Engineer: The target is the Streptomyces nickel-type superoxide dismutase maturation protease.

Target sequence: MGEQGRETRAPFGIAEVTGRSMYPTLRHGDQLLVHHGAELRPGDVAVLRHPLQQDLLIVKRLAEHRAGGWWVLGDNPDGEVVDSRAFGPVPDELVLARVRARYRPMLPGRRRTPLYVASWAVSALRPVSTDRSVSRRLRAR

Starting binder: MNISHDKEEFRKIYETALIAIDFNKYLLNDLGDLFSEEEKEEIRKELKFFQEIADIYREQLAQ

A model of the two together, with the target as the first chain:
Amino acid sequence: MGEQGRETRAPFGIAEVTGRSMYPTLRHGDQLLVHHGAELRPGDVAVLRHPLQQDLLIVKRLAEHRAGGWWVLGDNPDGEVVDSRAFGPVPDELVLARVRARYRPMLPGRRRTPLYVASWAVSALRPVSTDRSVSRRLRAR
Amino acid sequence: MNISHDKEEFRKIYETALIAIDFNKYLLNDLGDLFSEEEKEEIRKELKFFQEIADIYREQLAQ
């Protein structure tokens, strides 16, 4: 509960990506601008509690809404992504926030020439795009 | 992962958005002749996105 009203003014948070399940959309170390209470639609990326280990937050793409909740998929094409294909639909109450943007910090050890800083700043902060094709691919055989 | 509401983390994102706003304005205002109308429209969409991020920072961190 927001004790002094500050929590009611904080619909956004920052989450740091670990792992590779959303590669190449998201990379390890990306910082995600997450929007609490945002409307969720198929194709959005969201932060959610793992339905079988609910102290664990994960990030996945919402493919479609089914009985029992959202069917979620990782973006990584290289296999071994643990998502709804393994744990089933995610109840609505476990989907915490929509991912709006990702911030990718500068790589450590890089020379910080004006050209590098400018090129980094243009690409460091990007929207996380809705991918409406994910539900179509799920239904296709 | 955890969800953080730390002002310092928001400030870094805000400052990056301001840099990106300035860069995209420079492209449109000073280098606009280098771009097609379709490319300029894409720059305007990016500018709108960065302005929305900056607004989120102000809205969440200031009264």

All structures and binding outcomes here are computed, not measured.

Are the binder mutations F10->Y, F23->Y and F50->A likely to reinforce the interaction?

Analyst: No, they likely undermine it. In helix 1, Y10 keeps target I14 but loses F12, G13 and L33, while Y23 still meets target V122. In helix 2, A50 loses target L125. Reduced hydrophobic packing is the plausible cost.

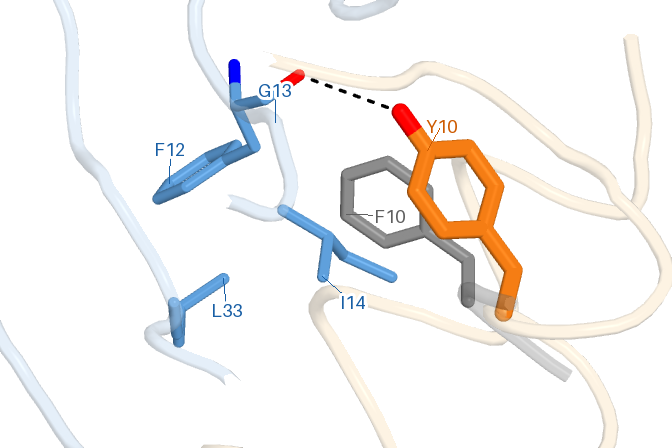
F10->Y, old side chain gray and new orange, with target F12, G13, I14 and L33 in blue. The close-ups each come from a single predicted structure, whose polar contacts are dashed; the text counts only contacts that most of the models share.

Engineer: Say we introduce K12->F, A17->G and Q60->E. Gain, loss or no real change?

Analyst: A predicted loss. Binder F12 reaches target Y103, but position 60 loses its packing and its hydrogen bond to target F12's backbone. Glycine, hardly in contact, may also destabilize helix 1.

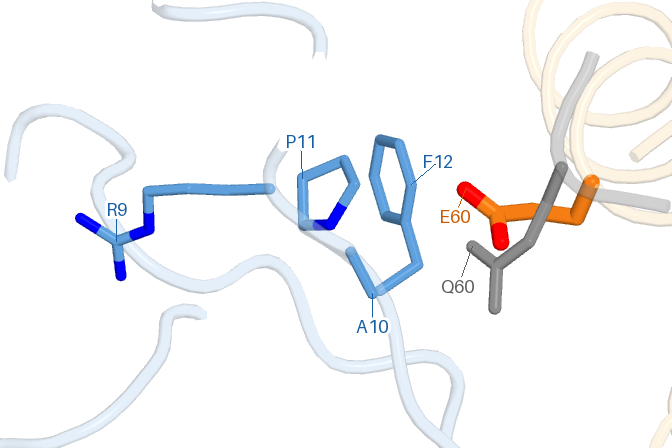
Q60->E beside target R9, A10, P11 and F12.

Engineer: What would you anticipate from N24->L, E46->D and Q60->E?

Analyst: A large predicted improvement, making this the template for further mutations. L24 rests against target V122, where asparagine had no stable contact. D46 keeps the salt bridge to target R126, and E60 meets target A10 and F12 without the hydrogen bond. Leucine's nonpolar contact may explain the gain, though no mutation is isolated.

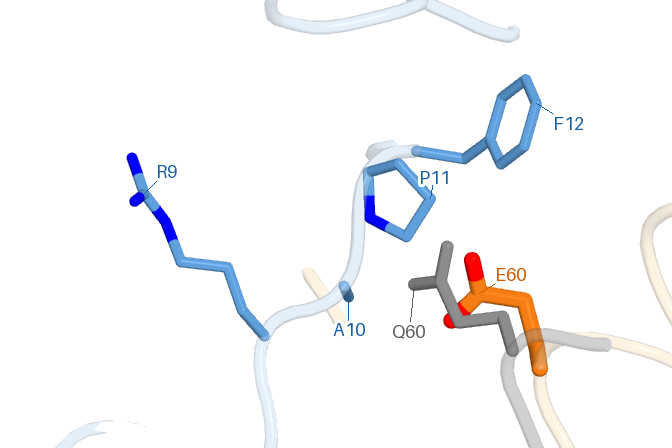
Q60->E with target residues R9 through F12.

Engineer: Would you label S4->A with F50->A a gain, a loss or neutral?

Analyst: A predicted loss. Loop residue 4 keeps its backbone hydrogen bond to target I14, but A50 gives up target V122 and L125, probably because alanine cannot fill the ring's space.

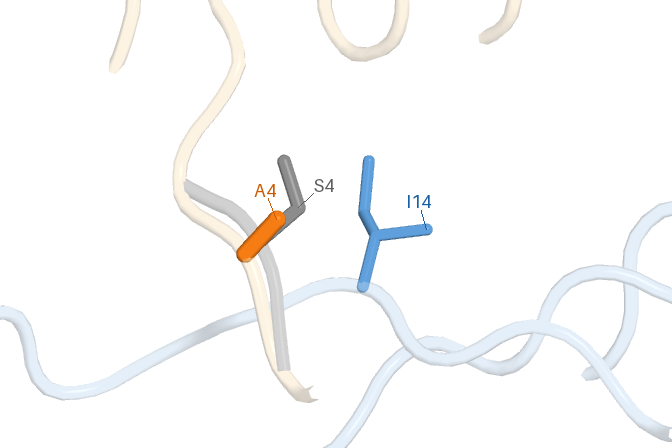
S4->A beside target I14.

Engineer: Are L24->K and I53->K likely to strengthen binding?

Analyst: No, they probably weaken it greatly. L24 and I53 cover target V122 and L125, nonpolar spots where burying charge should be costly. That is an inference, as the variant cannot be placed reliably.

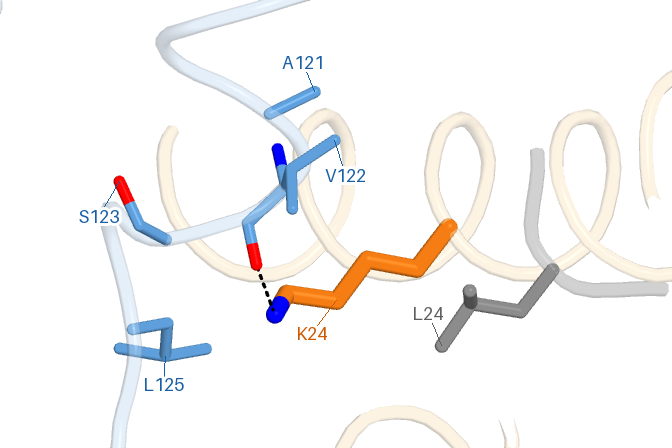
L24->K with target A121, V122, S123 and L125.

Engineer: Is the variant with E9->A, E59->D and E60->L better than the template, worse or the same?

Analyst: Predicted to be worse. Position 9 still only grazes target I14 and Q31, and 59 stays off the interface. L60 keeps target F12 but loses A10, and binder F10 loses target F12, which may contribute.

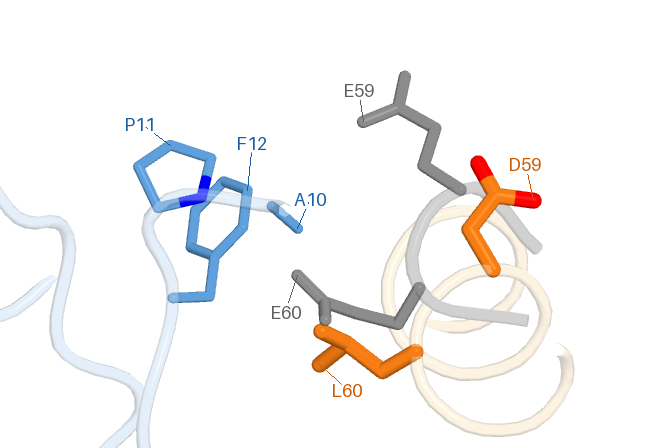
E60->L and E59->D with target A10, P11 and F12.

Engineer: Is the interaction likely to be reinforced by S4->A and E9->A?

Analyst: Yes, likely reinforced, and this becomes the template. A4 retains the backbone bond to target I14, and A9 now packs against that residue, as does binder D6. A small neutral side chain may suit that hydrophobic spot better than glutamate. Both mutations also appear in losing variants, so context seems to matter.

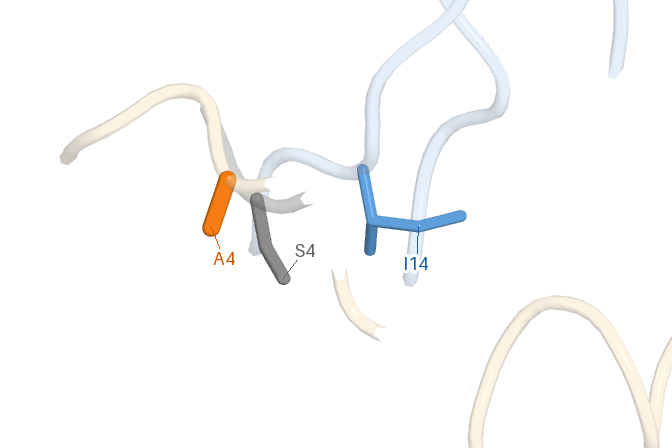
S4->A with target I14.

Engineer: Suppose we make N2->K, A4->S and F50->A. Does binding gain, lose or hold?

Analyst: It is predicted to lose. Position 2 remains peripheral, and S4 keeps the backbone bond. A50 again abandons target V122 and L125, while binder D6 and A9 slip off target I14.

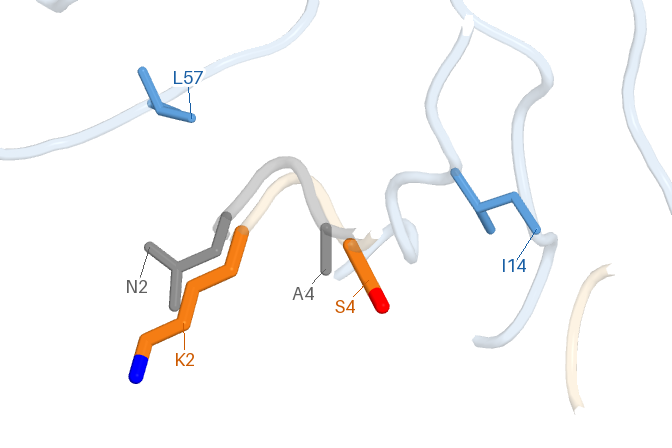
N2->K and A4->S with target I14 and L57.

Engineer: What outcome would you expect from E8->K, K12->A and I56->L?

Analyst: A predicted improvement, and all three enter the template. Position 8 makes no lasting contact either way, and A12 largely releases target Y103. L56 keeps target F12 and adds R100, while binder I53 gains target L33 and R100. Helix 2 may fit more snugly, but the credit cannot be divided.

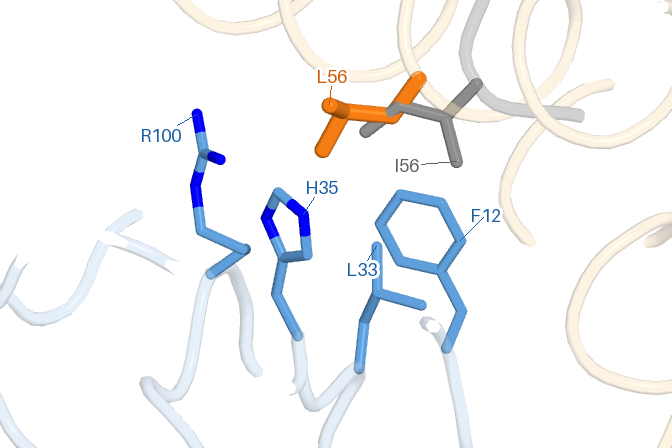
I56->L with target F12, L33, H35 and R100.

Engineer: How would you label D6->G with F49->M: gain, loss or neutral?

Analyst: A large predicted loss, with no dependable bound structure. In the template, D6 touches target I14, and F49 lies against target A101, L125, R126 and P127. Glycine may loosen the loop, and flexible methionine may replace the ring poorly.

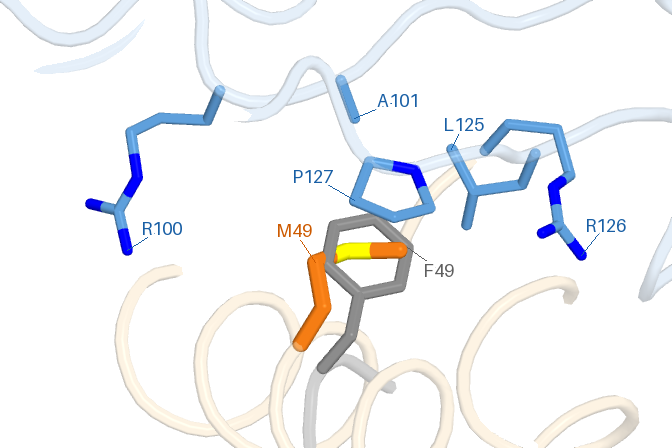
F49->M with target A101, L125, R126 and P127.

Engineer: Are A12->I, T16->L and F50->W likely to strengthen binding?

Analyst: No, they probably weaken it sharply. I12 reaches target I14, but L16 loses threonine's hydrogen bond to target Y103 and its packing with W120 and A121. W50 trades target V122 and L125 for L33 and A101. The binder shifts, suggesting the added bulk does not fit.

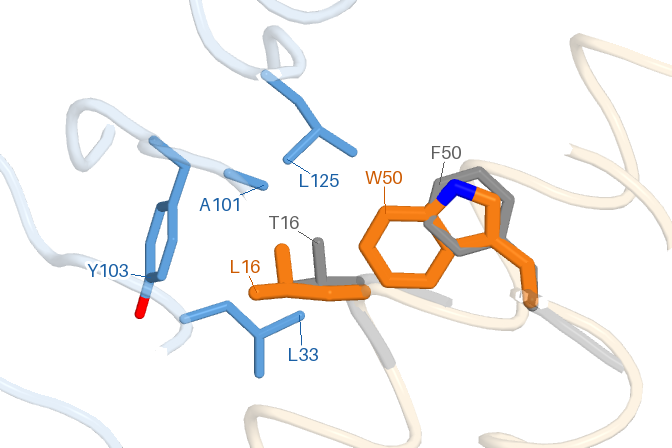
T16->L and F50->W with target L33, A101, Y103 and L125, the old binder overlaid on the new pose.

Engineer: Do A9->F, F10->Y and D46->R make binding better, worse or the same?

Analyst: Far worse, by prediction, and no reliable placement emerges. Arginine would replace the salt bridge to target R126 with like charges. Larger residues at 9 and 10 might also crowd their target partners, I14, F12 and L33.

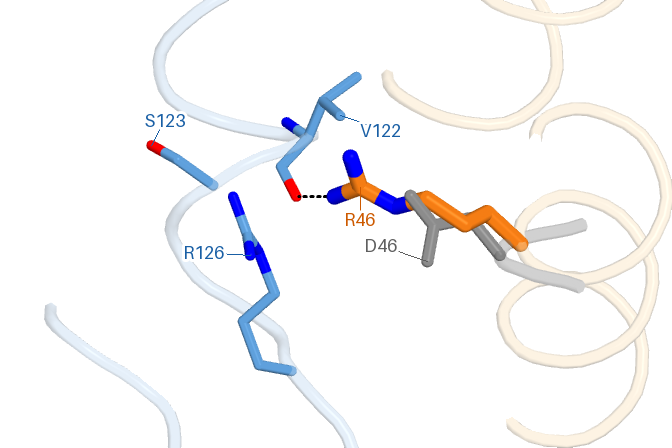
D46->R with target V122, S123 and R126.

Engineer: Would F50->A and L56->I reinforce the interaction?

Analyst: No, they likely undermine it severely. A50 loses target V122 and L125, and I56 keeps target F12 but exchanges R100 for L33. Every variant carrying F50->A fares worse, which implicates the missing ring without isolating it.

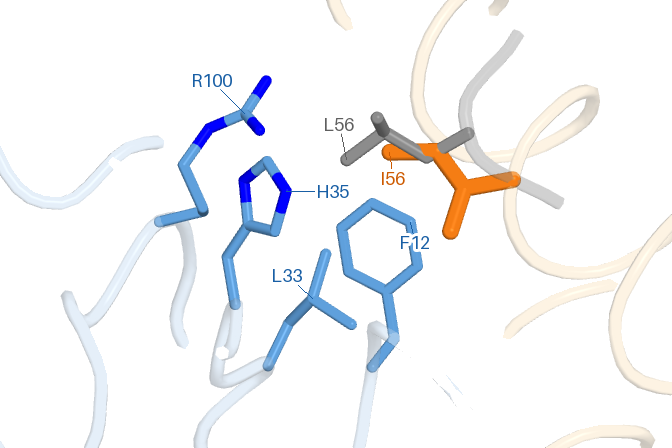
L56->I with target F12, L33, H35 and R100.

Engineer: Say we build in F49->L and E60->D. Gain, loss or no real change?

Analyst: A large predicted loss. D60 still touches target F12, but L49 keeps only target P127, losing A101, L125 and R126. Leucine appears unable to span that patch.

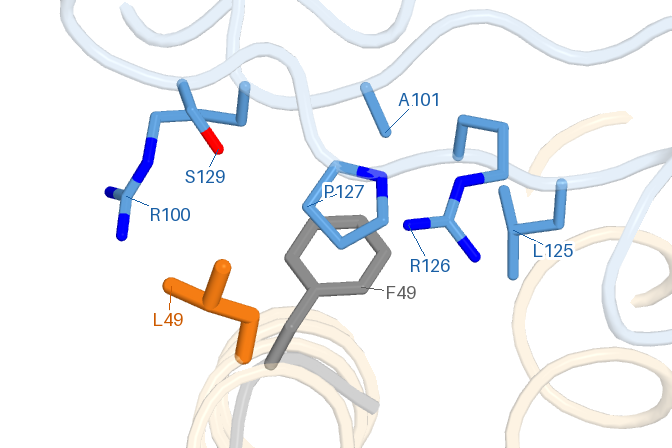
F49->L with target A101, L125, R126 and P127.

Engineer: What would you anticipate from I3->R, A4->F and F49->V?

Analyst: A steep predicted decline, without a trustworthy pose to explain it. Arginine brings charge to where I3 nestles among target G13, V34, V47 and L57. F4 might disturb the backbone bond to target I14, and V49 probably covers too little of the ring's patch.

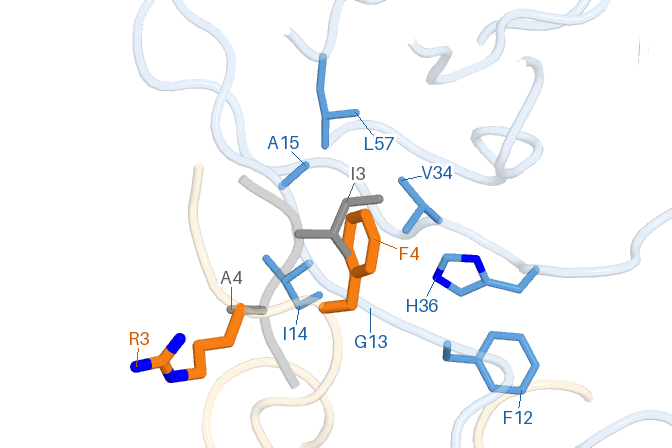
I3->R and A4->F with target G13, I14, V34 and L57, the variant overlaid on the template's pose.

Engineer: Is the variant with N2->E, I13->W and D46->Q a gain, a loss or neutral?

Analyst: A large predicted loss. Position 2 stays peripheral. W13 keeps target Y103 and L125 and reaches much further, even hydrogen bonding to target Q31. However, Q46 loses the salt bridge to target R126, and binder I3, D6 and F10 each lose a contact. These losses may outweigh tryptophan's reach.

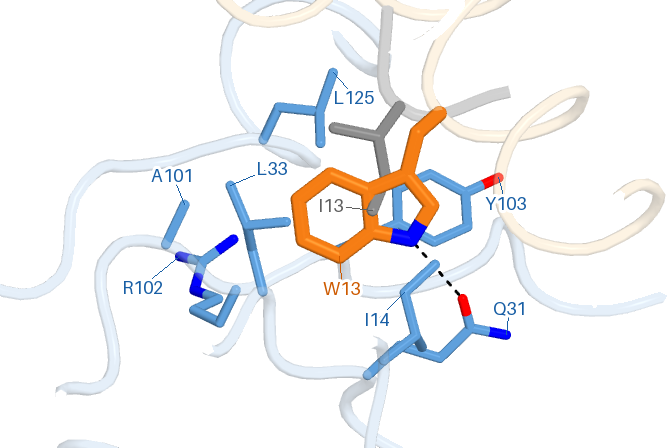
I13->W with target I14, Q31, L33, Y103 and L125.

Engineer: Which design comes out best overall?

Analyst: The one carrying S4->A, E8->K, E9->A, K12->A, N24->L, E46->D, I56->L and Q60->E. It is predicted to bind far better than the start, with a confidently modelled interface.

Final binder: MNIAHDKKAFRAIYETALIAIDFLKYLLNDLGDLFSEEEKEEIRKDLKFFQEIADLYREELAQ

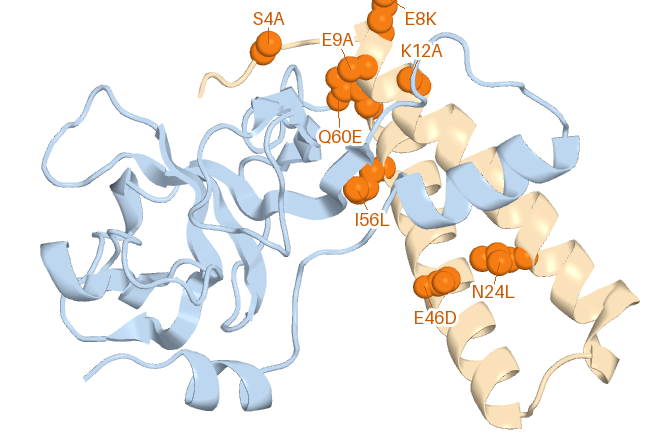
The final complex, target pale blue and binder pale orange, with mutated side chains as orange spheres.

Engineer: What does this target want from a binder?

Analyst: The predictions favor closely fitted hydrophobic packing, although grouped mutations leave individual preferences inferred. In the binder's opening loop, they favor nonpolar M1 and I3 against target V47 and L57, and a small residue 4 bonded through its backbone to target I14.

In helix 1, they favor small A9 beside target I14, aromatic F10 on target F12 and L33, medium-sized I13 on target Y103 and L125, and hydrophobic F23 and L24 on target V122. In helix 2, they favor phenylalanines at 49 and 50 around target L125, with aliphatic I53 and L56 against target R100. The favored polar links are T16's hydrogen bond to target Y103 and an acidic residue 46 facing target R126.

They disfavor shrinking F49 or F50, putting charge at 3, 24 or 53, removing the acid at 46, and adding bulk at 9, 10, 13, 16 or 50.